Target: the intracellular proteinase inhibitor BsuPI domain-containing protein from Bacillaceae.

Target sequence: MRIVLSVILFLFSFSFRGEASFGEQFQFSVSPVVGNEKVEFELLIINNEVSPMHFEFPSSQYYEITVTDETGQEVYRYSKGRFFLQALQTIRIDPHQTFRKVENWDYKLNGKRVPAGQYTVTATLLPRKLNDKPLSNQQTIVSKKKFTLP

Starting minibinder sequence: DLFDMNMNLEPNMSPEELRGYVAQARKKEAKLRRMLEDGTVTDEEERRIARQYIEDIQEAIAILQRRIEEQEQ

Predicted starting complex, target first:
């Protein structure tokens, strides 16, 4: 019983270490919406400031999304097989507003559905600047969630 | 091969240069559509990748056209 409680508290602590600092006054999250034939990954950037935020990206790839199985093997990568425009992109998020994107995965790896079970989605936001200041100075903007693949 | 290596845009490209990229992108899109329609690509995974590329190209065209409109206004 004591081990389970300690592991739960420890995991919550590590989860916060992998996300963007709340002192930068935004949140980034991924939320899996699991269906029978696909999962939808809802990605949110929430501006908690009273002024607009501008994220600058080096390309039209604003994020990476990966899914790993319980052994840590990658079974999905959003950028695989995609084309991204290699031009600077700026996203404006007005005060207290949310930037939202939804990406889908049909549960297939190399044309075959992966086994049912527990999976982890990892979303990484890929800006190079926020409000004209570099963001990648030792920070990784990451959100992780577990989900059950039916 | 397609656009990942050959389409790096400078921040100050002119509308004329951007239109050149739109034309190139439309040409690549048309080629992919023909390959899907005429049976050149038969493997289902390759067909899925080609459809994804077409969607990505359409998004890139939209970005380029918006930038052209912004510069000409």
């Amino acid at each position: 019983m004591r081990i389970v409680l300690s592991v739960i508290l420890f995991l919550f602590s590590f989860s916060f270490r992998g996300e963007a600092s709340f002192g930068e006054q935004f949140q980034f999250s991924v939320s899996p919406v699991v269906g029978n034939e696909k999962v939808e990954f809802e990605l949110l950037i929430i501006n908690n400031e009273v002024s607009p935020m501008h994220f600058e990206f080096p390309s039209s790839q604003y994020y990476e999304i990966t899914v790993t199985d319980e052994t840590g093997q990658e079974v999905y990568r959003y950028s695989k097989g995609r084309f991204f425009l290699q031009a600077l992109q700026t996203i404006r998020i007005d005060p207290h507003q949310t930037f939202r994107k939804v990406e889908n995965w049909d549960y297939k790896l190399n044309g075959k559905r992966v086994p049912a079970g527990q999976y982890t989605v990892t979303a990484t936001l890929l800006p190079r600047k926020l409000n004209d200041k570099p963001l990648s100075n030792q920070q990784t903007i990451v959100s992780k969630k577990k989900f059950t693949l039916p | 091969d397609l656009f990942d290596m050959n389409m790096n845009l400078e921040p100050n490209m002119s509308p004329e240069e951007l239109r050149g990229y739109v034309a190139q992108a439309r040409k690549k899109e048309a080629k992919l559509r023909r390959m899907l329609e005429d049976g050149t690509v038969t493997d289902e995974e390759e067909r899925r990748i080609a459809r994804q590329y077409i969607e990505d190209i359409q998004e890139a065209i939209a970005i380029l056209q918006r930038r052209i409109e912004e510069q000409e206004q």

None of these binders has been made or tested, and all structures and binding outcomes are computed predictions.

## Round 1

The first edit changes binder phenylalanine 3, a loop residue resting on target Phe83, to methionine. The binder bearing Met3 is predicted to perform like the starting design, which remains the current lead. Methionine finds no stable partner, while binder Met7 gains a backbone hydrogen bond to target Gln86, possibly offsetting the lost packing.

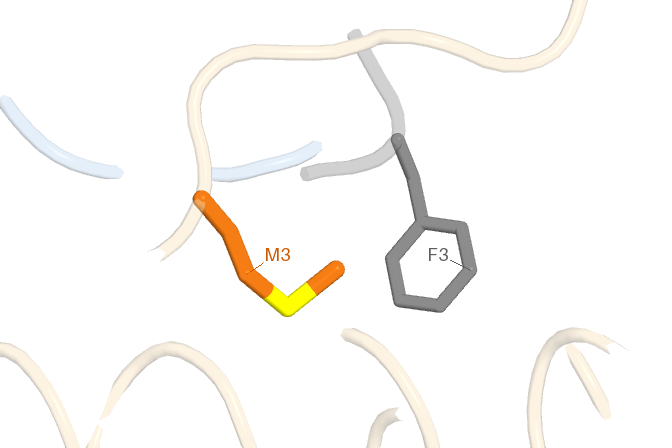
Phenylalanine 3 to methionine, with the old side chain gray and the new one orange; target residues, blue in close-ups, are too distant to appear here. Throughout, dashed lines are the polar contacts of just the one model drawn; the text follows the consensus of the predictions, so the two can differ.

## Round 2

Binder aspartate 4 changes to proline and proline 11 to arginine. Neither original loop residue touches the target consistently. The variant's predicted grip is looser than before, and both edits are dropped. It cannot be placed reliably on the target, perhaps because relocating a rigid proline alters the loop's shape.

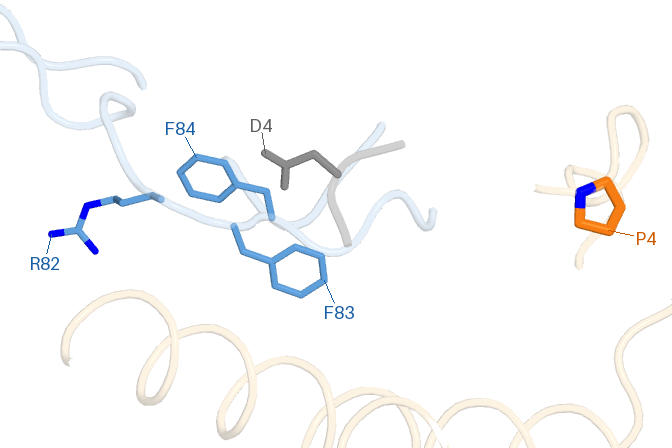
Aspartate 4 to proline, overlaid on the earlier pose, with target Arg82, Phe83 and Phe84.

## Round 3

In the binder's second helix, glutamate 45, which only grazes target Gly111, changes to lysine. This charge reversal is likely a setback and is not kept. The binding arrangement becomes uncertain, which so marginal a contact does not explain.

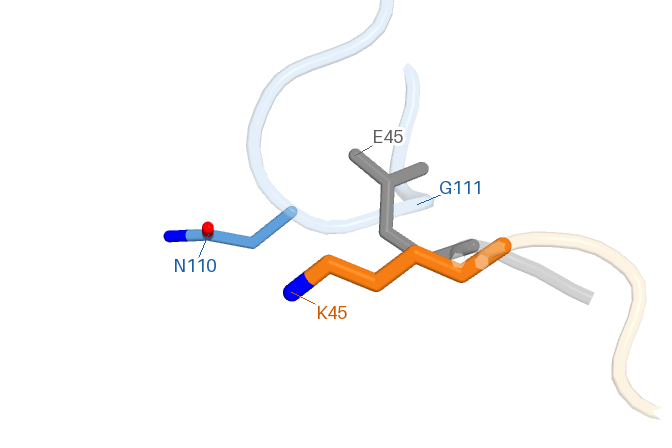
Glutamate 45 to lysine, with target Asn110 and Gly111.

## Round 4

Binder phenylalanine 3 changes to arginine and isoleucine 63 to phenylalanine. Phe3 lies against target Phe83, and Ile63, in the second helix, against target Leu85 and Gln89. With both edits in place, the target is predicted to be engaged worse than by the current lead, which stands. No dependable pose emerges. Lost aromatic packing or crowding near target Leu85 could be responsible.

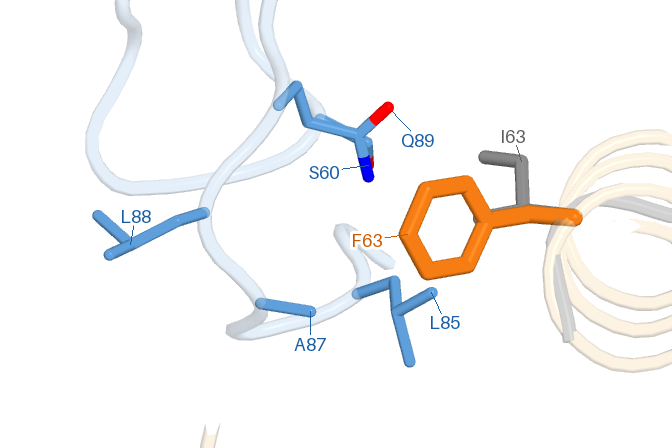
Isoleucine 63 to phenylalanine, with target residues including Leu85 and Gln89.

## Round 5

Binder methionine 5, a loop residue with no lasting target contact, changes to phenylalanine. The binder bearing Phe5 is predicted to outperform the current lead and replaces it. The new ring packs against target Phe83. Binder Met7 gains a backbone hydrogen bond to target Gln86, and binder Ile63 loses contact with target Gln89. Because that bond also appears in round 1 without a net benefit, aromatic packing is the likelier cause.

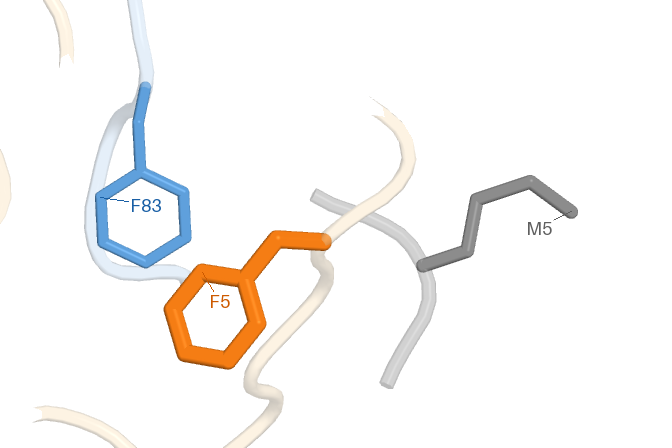
Methionine 5 to phenylalanine, with target Phe83.

## Round 6

Binder leucine 9 changes to arginine and tyrosine 53 to phenylalanine. In the loop, Leu9 touches target Ala87 and shares a backbone hydrogen bond with target Gln86. In the second helix, Tyr53 covers target Arg82 and Phe83. The variant's modelled grip is far looser than before, and it is discarded. Its placement is unreliable. A charge at a nonpolar contact may be costly, but so may the loss of tyrosine's hydroxyl.

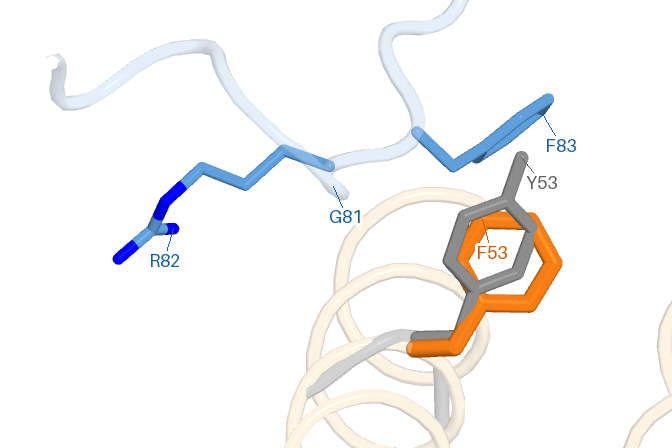
Tyrosine 53 to phenylalanine, overlaid on the earlier pose, with target Gly81, Arg82 and Phe83.

## Round 7

Binder glutamine 52, a second-helix residue that rests against and hydrogen-bonds to target Arg82, changes to aspartate. The edit is likely a setback, so Gln52 stays. Aspartate still touches Arg82 but loses the hydrogen bond and forms no salt bridge, probably because it is too short. Added packing of binder Leu9 on target Leu85 and binder Ile63 on target Gln89 does not compensate.

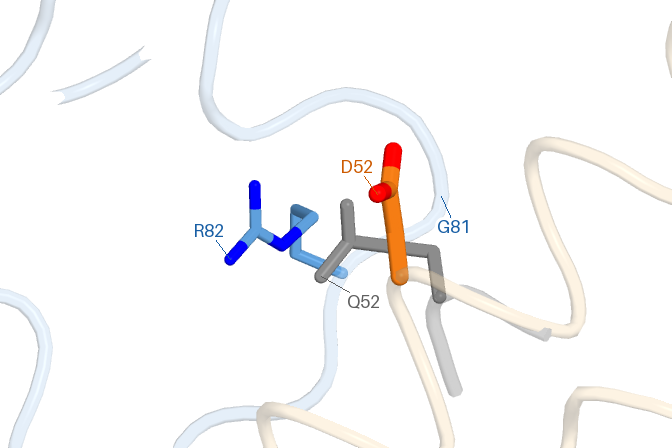
Glutamine 52 to aspartate, with target Gly81 and Arg82.

## Round 8

Binder asparagine 8, a loop residue lying against target Gln86, changes to glutamine. With Gln8 in place, predicted engagement is worse than for the current lead, and the edit is dropped. The longer amide touches the same residue, so the contacts leave the decline unexplained.

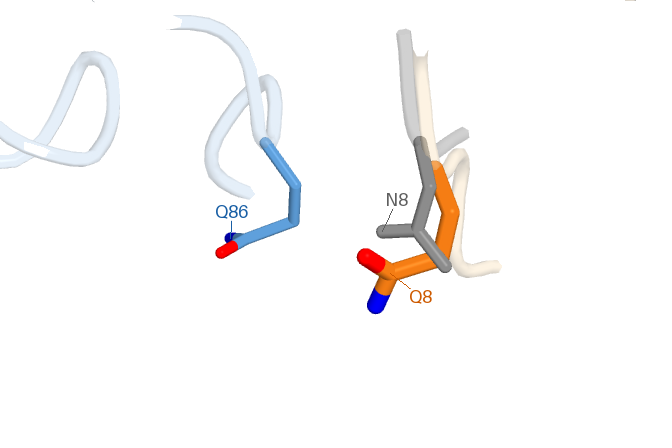
Asparagine 8 to glutamine, with target Gln86.

## Round 9

Binder tyrosine 53, which covers target Arg82 and Phe83, changes to tryptophan. The binder bearing Trp53 is predicted to outperform the current lead by a wide margin and takes its place. Tryptophan keeps both partners, while binder Ile57 replaces binder Ala60 against Phe83. The larger ring system plausibly offers a broader face to both the arginine's positive charge and the phenyl ring.

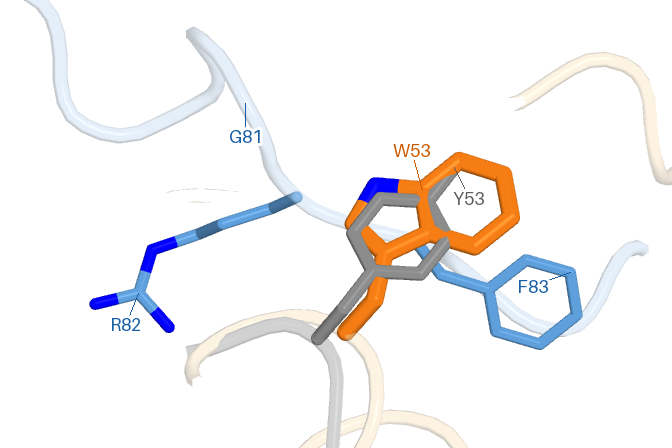
Tyrosine 53 to tryptophan, with target Gly81, Arg82 and Phe83.

## Round 10

Binder tryptophan 53, in contact with target Arg82 and Phe83, changes to methionine. The variant's computed grip is looser than before, so Trp53 is retained. Methionine reaches only Phe83, and binder Ile57 loses that partner, although binder Leu9 gains target Leu85. A slim, flexible chain apparently cannot replace a broad aromatic surface here.

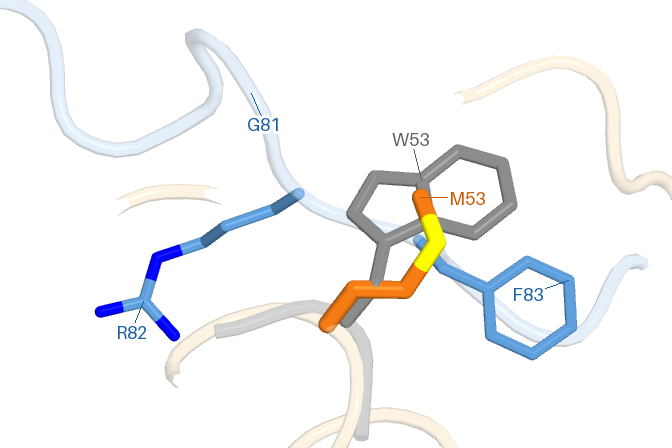
Tryptophan 53 to methionine, with target Gly81, Arg82 and Phe83.

## Round 11

Binder asparagine 8, still against target Gln86, changes to arginine. The edit is likely an improvement and joins the current lead. Arginine has the same partner, so the contacts do not explain the gain. Since glutamine fares worse, extra length alone seems insufficient, and charge may contribute.

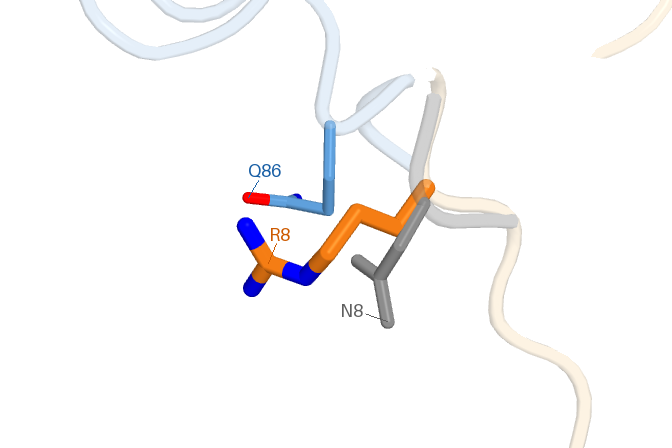
Asparagine 8 to arginine, with target Gln86.

## Round 12

Binder asparagine 12, in the loop, changes to glycine, and methionine 35, in the first helix, to alanine. Neither original residue holds a target contact. With both edits in place, the target is predicted to be engaged better than by the current lead, and both are carried forward. The new residues also lack stable contacts, suggesting an indirect effect that cannot be assigned to either.

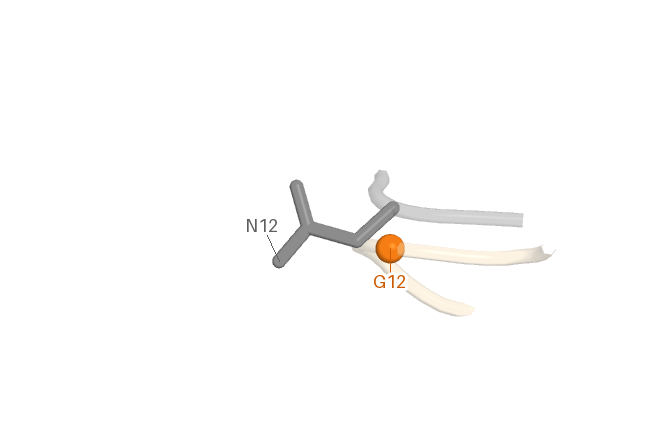
Asparagine 12 to glycine, with no target residue near enough to show.

## Round 13

Binder asparagine 6, a loop residue that brushes target Phe83, Phe84 and Gln86, changes to phenylalanine. The binder bearing Phe6 is predicted to fall far short of the current lead and is set aside. It has no well-defined position on the target. The bulky ring may prevent the loop from settling against this surface.

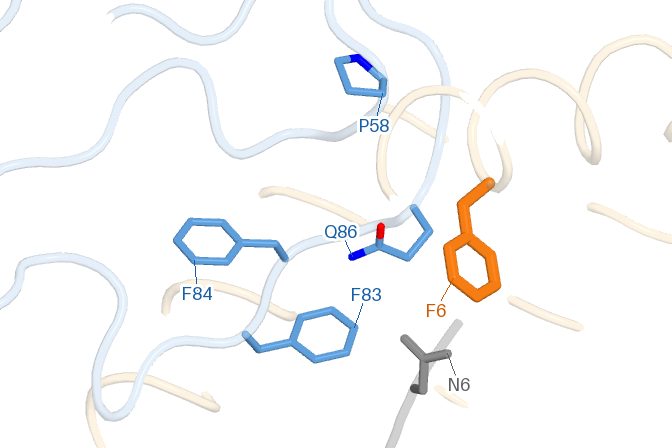
Asparagine 6 to phenylalanine, overlaid on the earlier pose, with target Pro58, Phe83, Phe84 and Gln86.

## Round 14

Binder leucine 64, a second-helix residue now only skimming target Leu85, changes to phenylalanine. The variant's expected grip is far looser than before, and Leu64 stays. The ring packs against Leu85, while binder Met7 moves from Leu85 to target Phe83. The added bulk may displace a more useful loop contact.

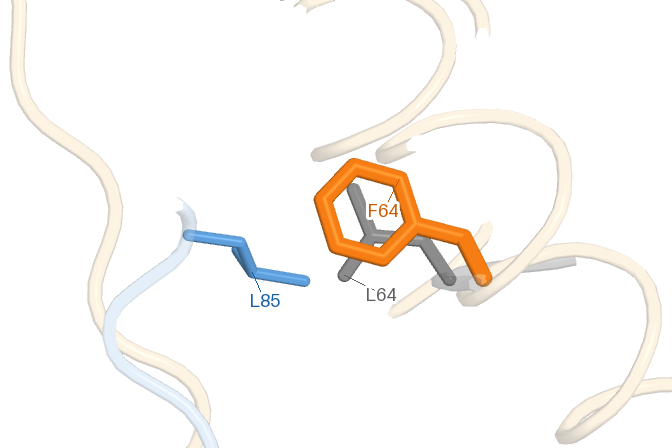
Leucine 64 to phenylalanine, with target Leu85.

## Round 15

Binder methionine 7 changes to histidine and arginine 67 to isoleucine. Met7 touches target Leu85 and pairs with the backbone of target Gln86, while Arg67, in the second helix, hydrogen-bonds to the backbone of target Leu88. The pair is likely a setback and is not kept.

His7 only grazes Gln86, Ile67 has no steady partner, and the binder shifts. Its Arg8, Leu9 and Ile57 lose packing on target Gln86, Leu85 and Phe83, respectively, while its Phe3 gains Phe83 and its Leu64 gains Leu85. Either edit could have released an anchor.

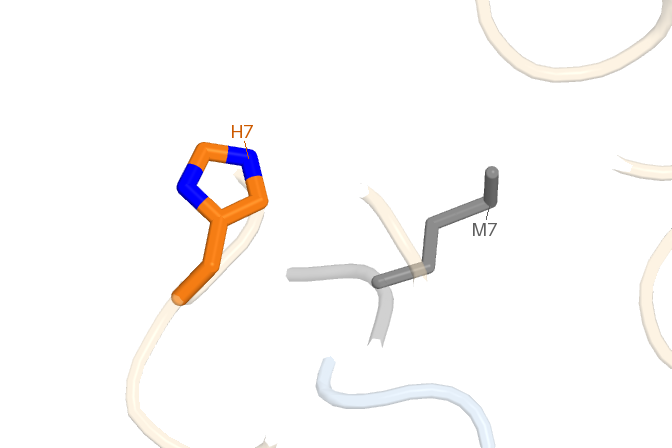
Methionine 7 to histidine, with the old binder overlaid on the new pose and no target residue in range.

## Round 16

Binder methionine 7, with its contacts to target Leu85 and Gln86, changes to leucine. With Leu7 in place, the target is predicted to be engaged about as well as by the current lead, which is unchanged. Leucine preserves the packing and backbone bond and adds target Phe83, while binder Leu64 settles against Leu85. Either nonpolar side chain appears adequate.

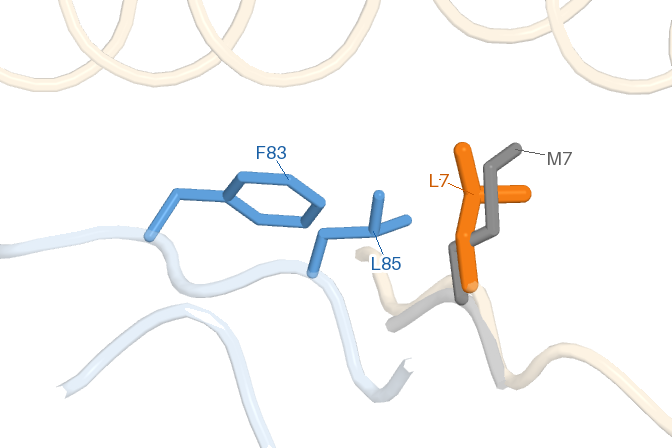
Methionine 7 to leucine, with target Phe83 and Leu85.

## Round 17

Binder leucine 9 changes to tyrosine and aspartate 56 to lysine. Leu9 touches target Leu85 and Ala87 and pairs with the backbone of target Gln86. Asp56, in the second helix, forms a salt bridge with target Arg82, rests on target Phe83 and hydrogen-bonds to its backbone. The binder bearing both edits is predicted to underperform the current lead severely, and neither is kept. No reliable pose remains. Lysine may repel Arg82, although crowding by tyrosine could also contribute.

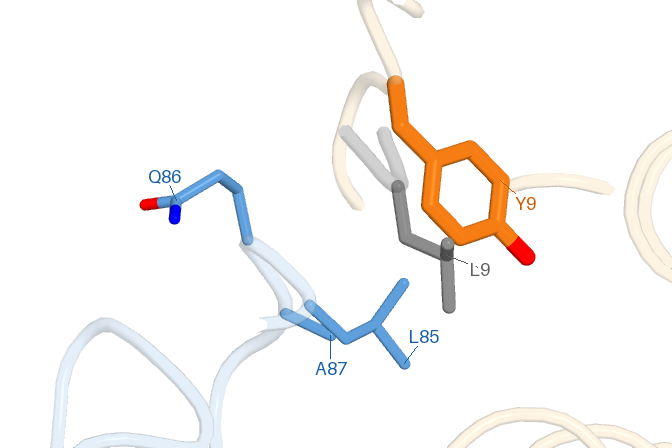
Leucine 9 to tyrosine, overlaid on the earlier pose, with target Leu85, Gln86 and Ala87.

## Final design

The best design is the lead from round 12: DLFDFNMRLEPGMSPEELRGYVAQARKKEAKLRRALEDGTVTDEEERRIARQWIEDIQEAIAILQRRIEEQEQ

It carries methionine 5 to phenylalanine, asparagine 8 to arginine, asparagine 12 to glycine, methionine 35 to alanine and tyrosine 53 to tryptophan. It is predicted to bind far better than the starting design, and its interface is modelled with confidence.

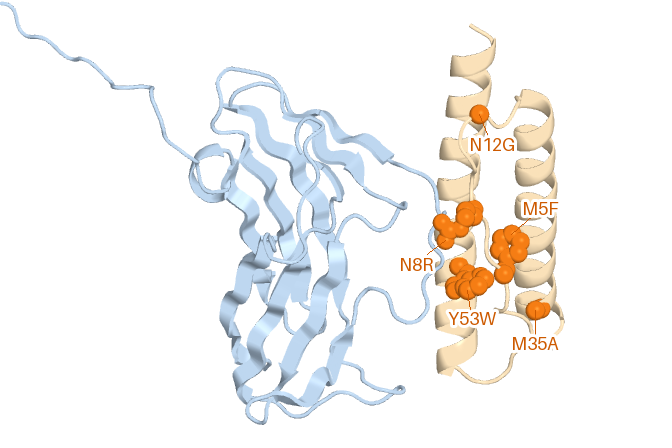
The final complex, with the target pale blue, the binder pale orange and the side chains that differ from the start as orange spheres.

## What the predictions favor

The predictions favor a binder whose loop and second helix together hold the target's mostly loop segment from Gly81 to Gln89. Around target Arg82 and Phe83, they favor aromatic binder residues, tryptophan at 53 and phenylalanine at 5, supported by Ile57. Binder Gln52 and Asp56 supply a hydrogen bond and a complementary charge to Arg82.

Further along, binder positions 7 and 9 pair with the backbone of target Gln86 and present nonpolar side chains to target Leu85, with methionine or leucine serving at 7 and leucine at 9. Arginine is the best residue tried at 8. Binder Ala60 and Ile63 add packing on Leu85, and binder Arg67 reaches the backbone of target Leu88.

In the binder, the predictions disfavor phenylalanine at 6 or 64, glutamine at 8, lysine at 45, aspartate at 52 and methionine at 53. They also suggest preserving Leu9, Asp56, Ile63 and Arg67, though that evidence comes only from paired edits.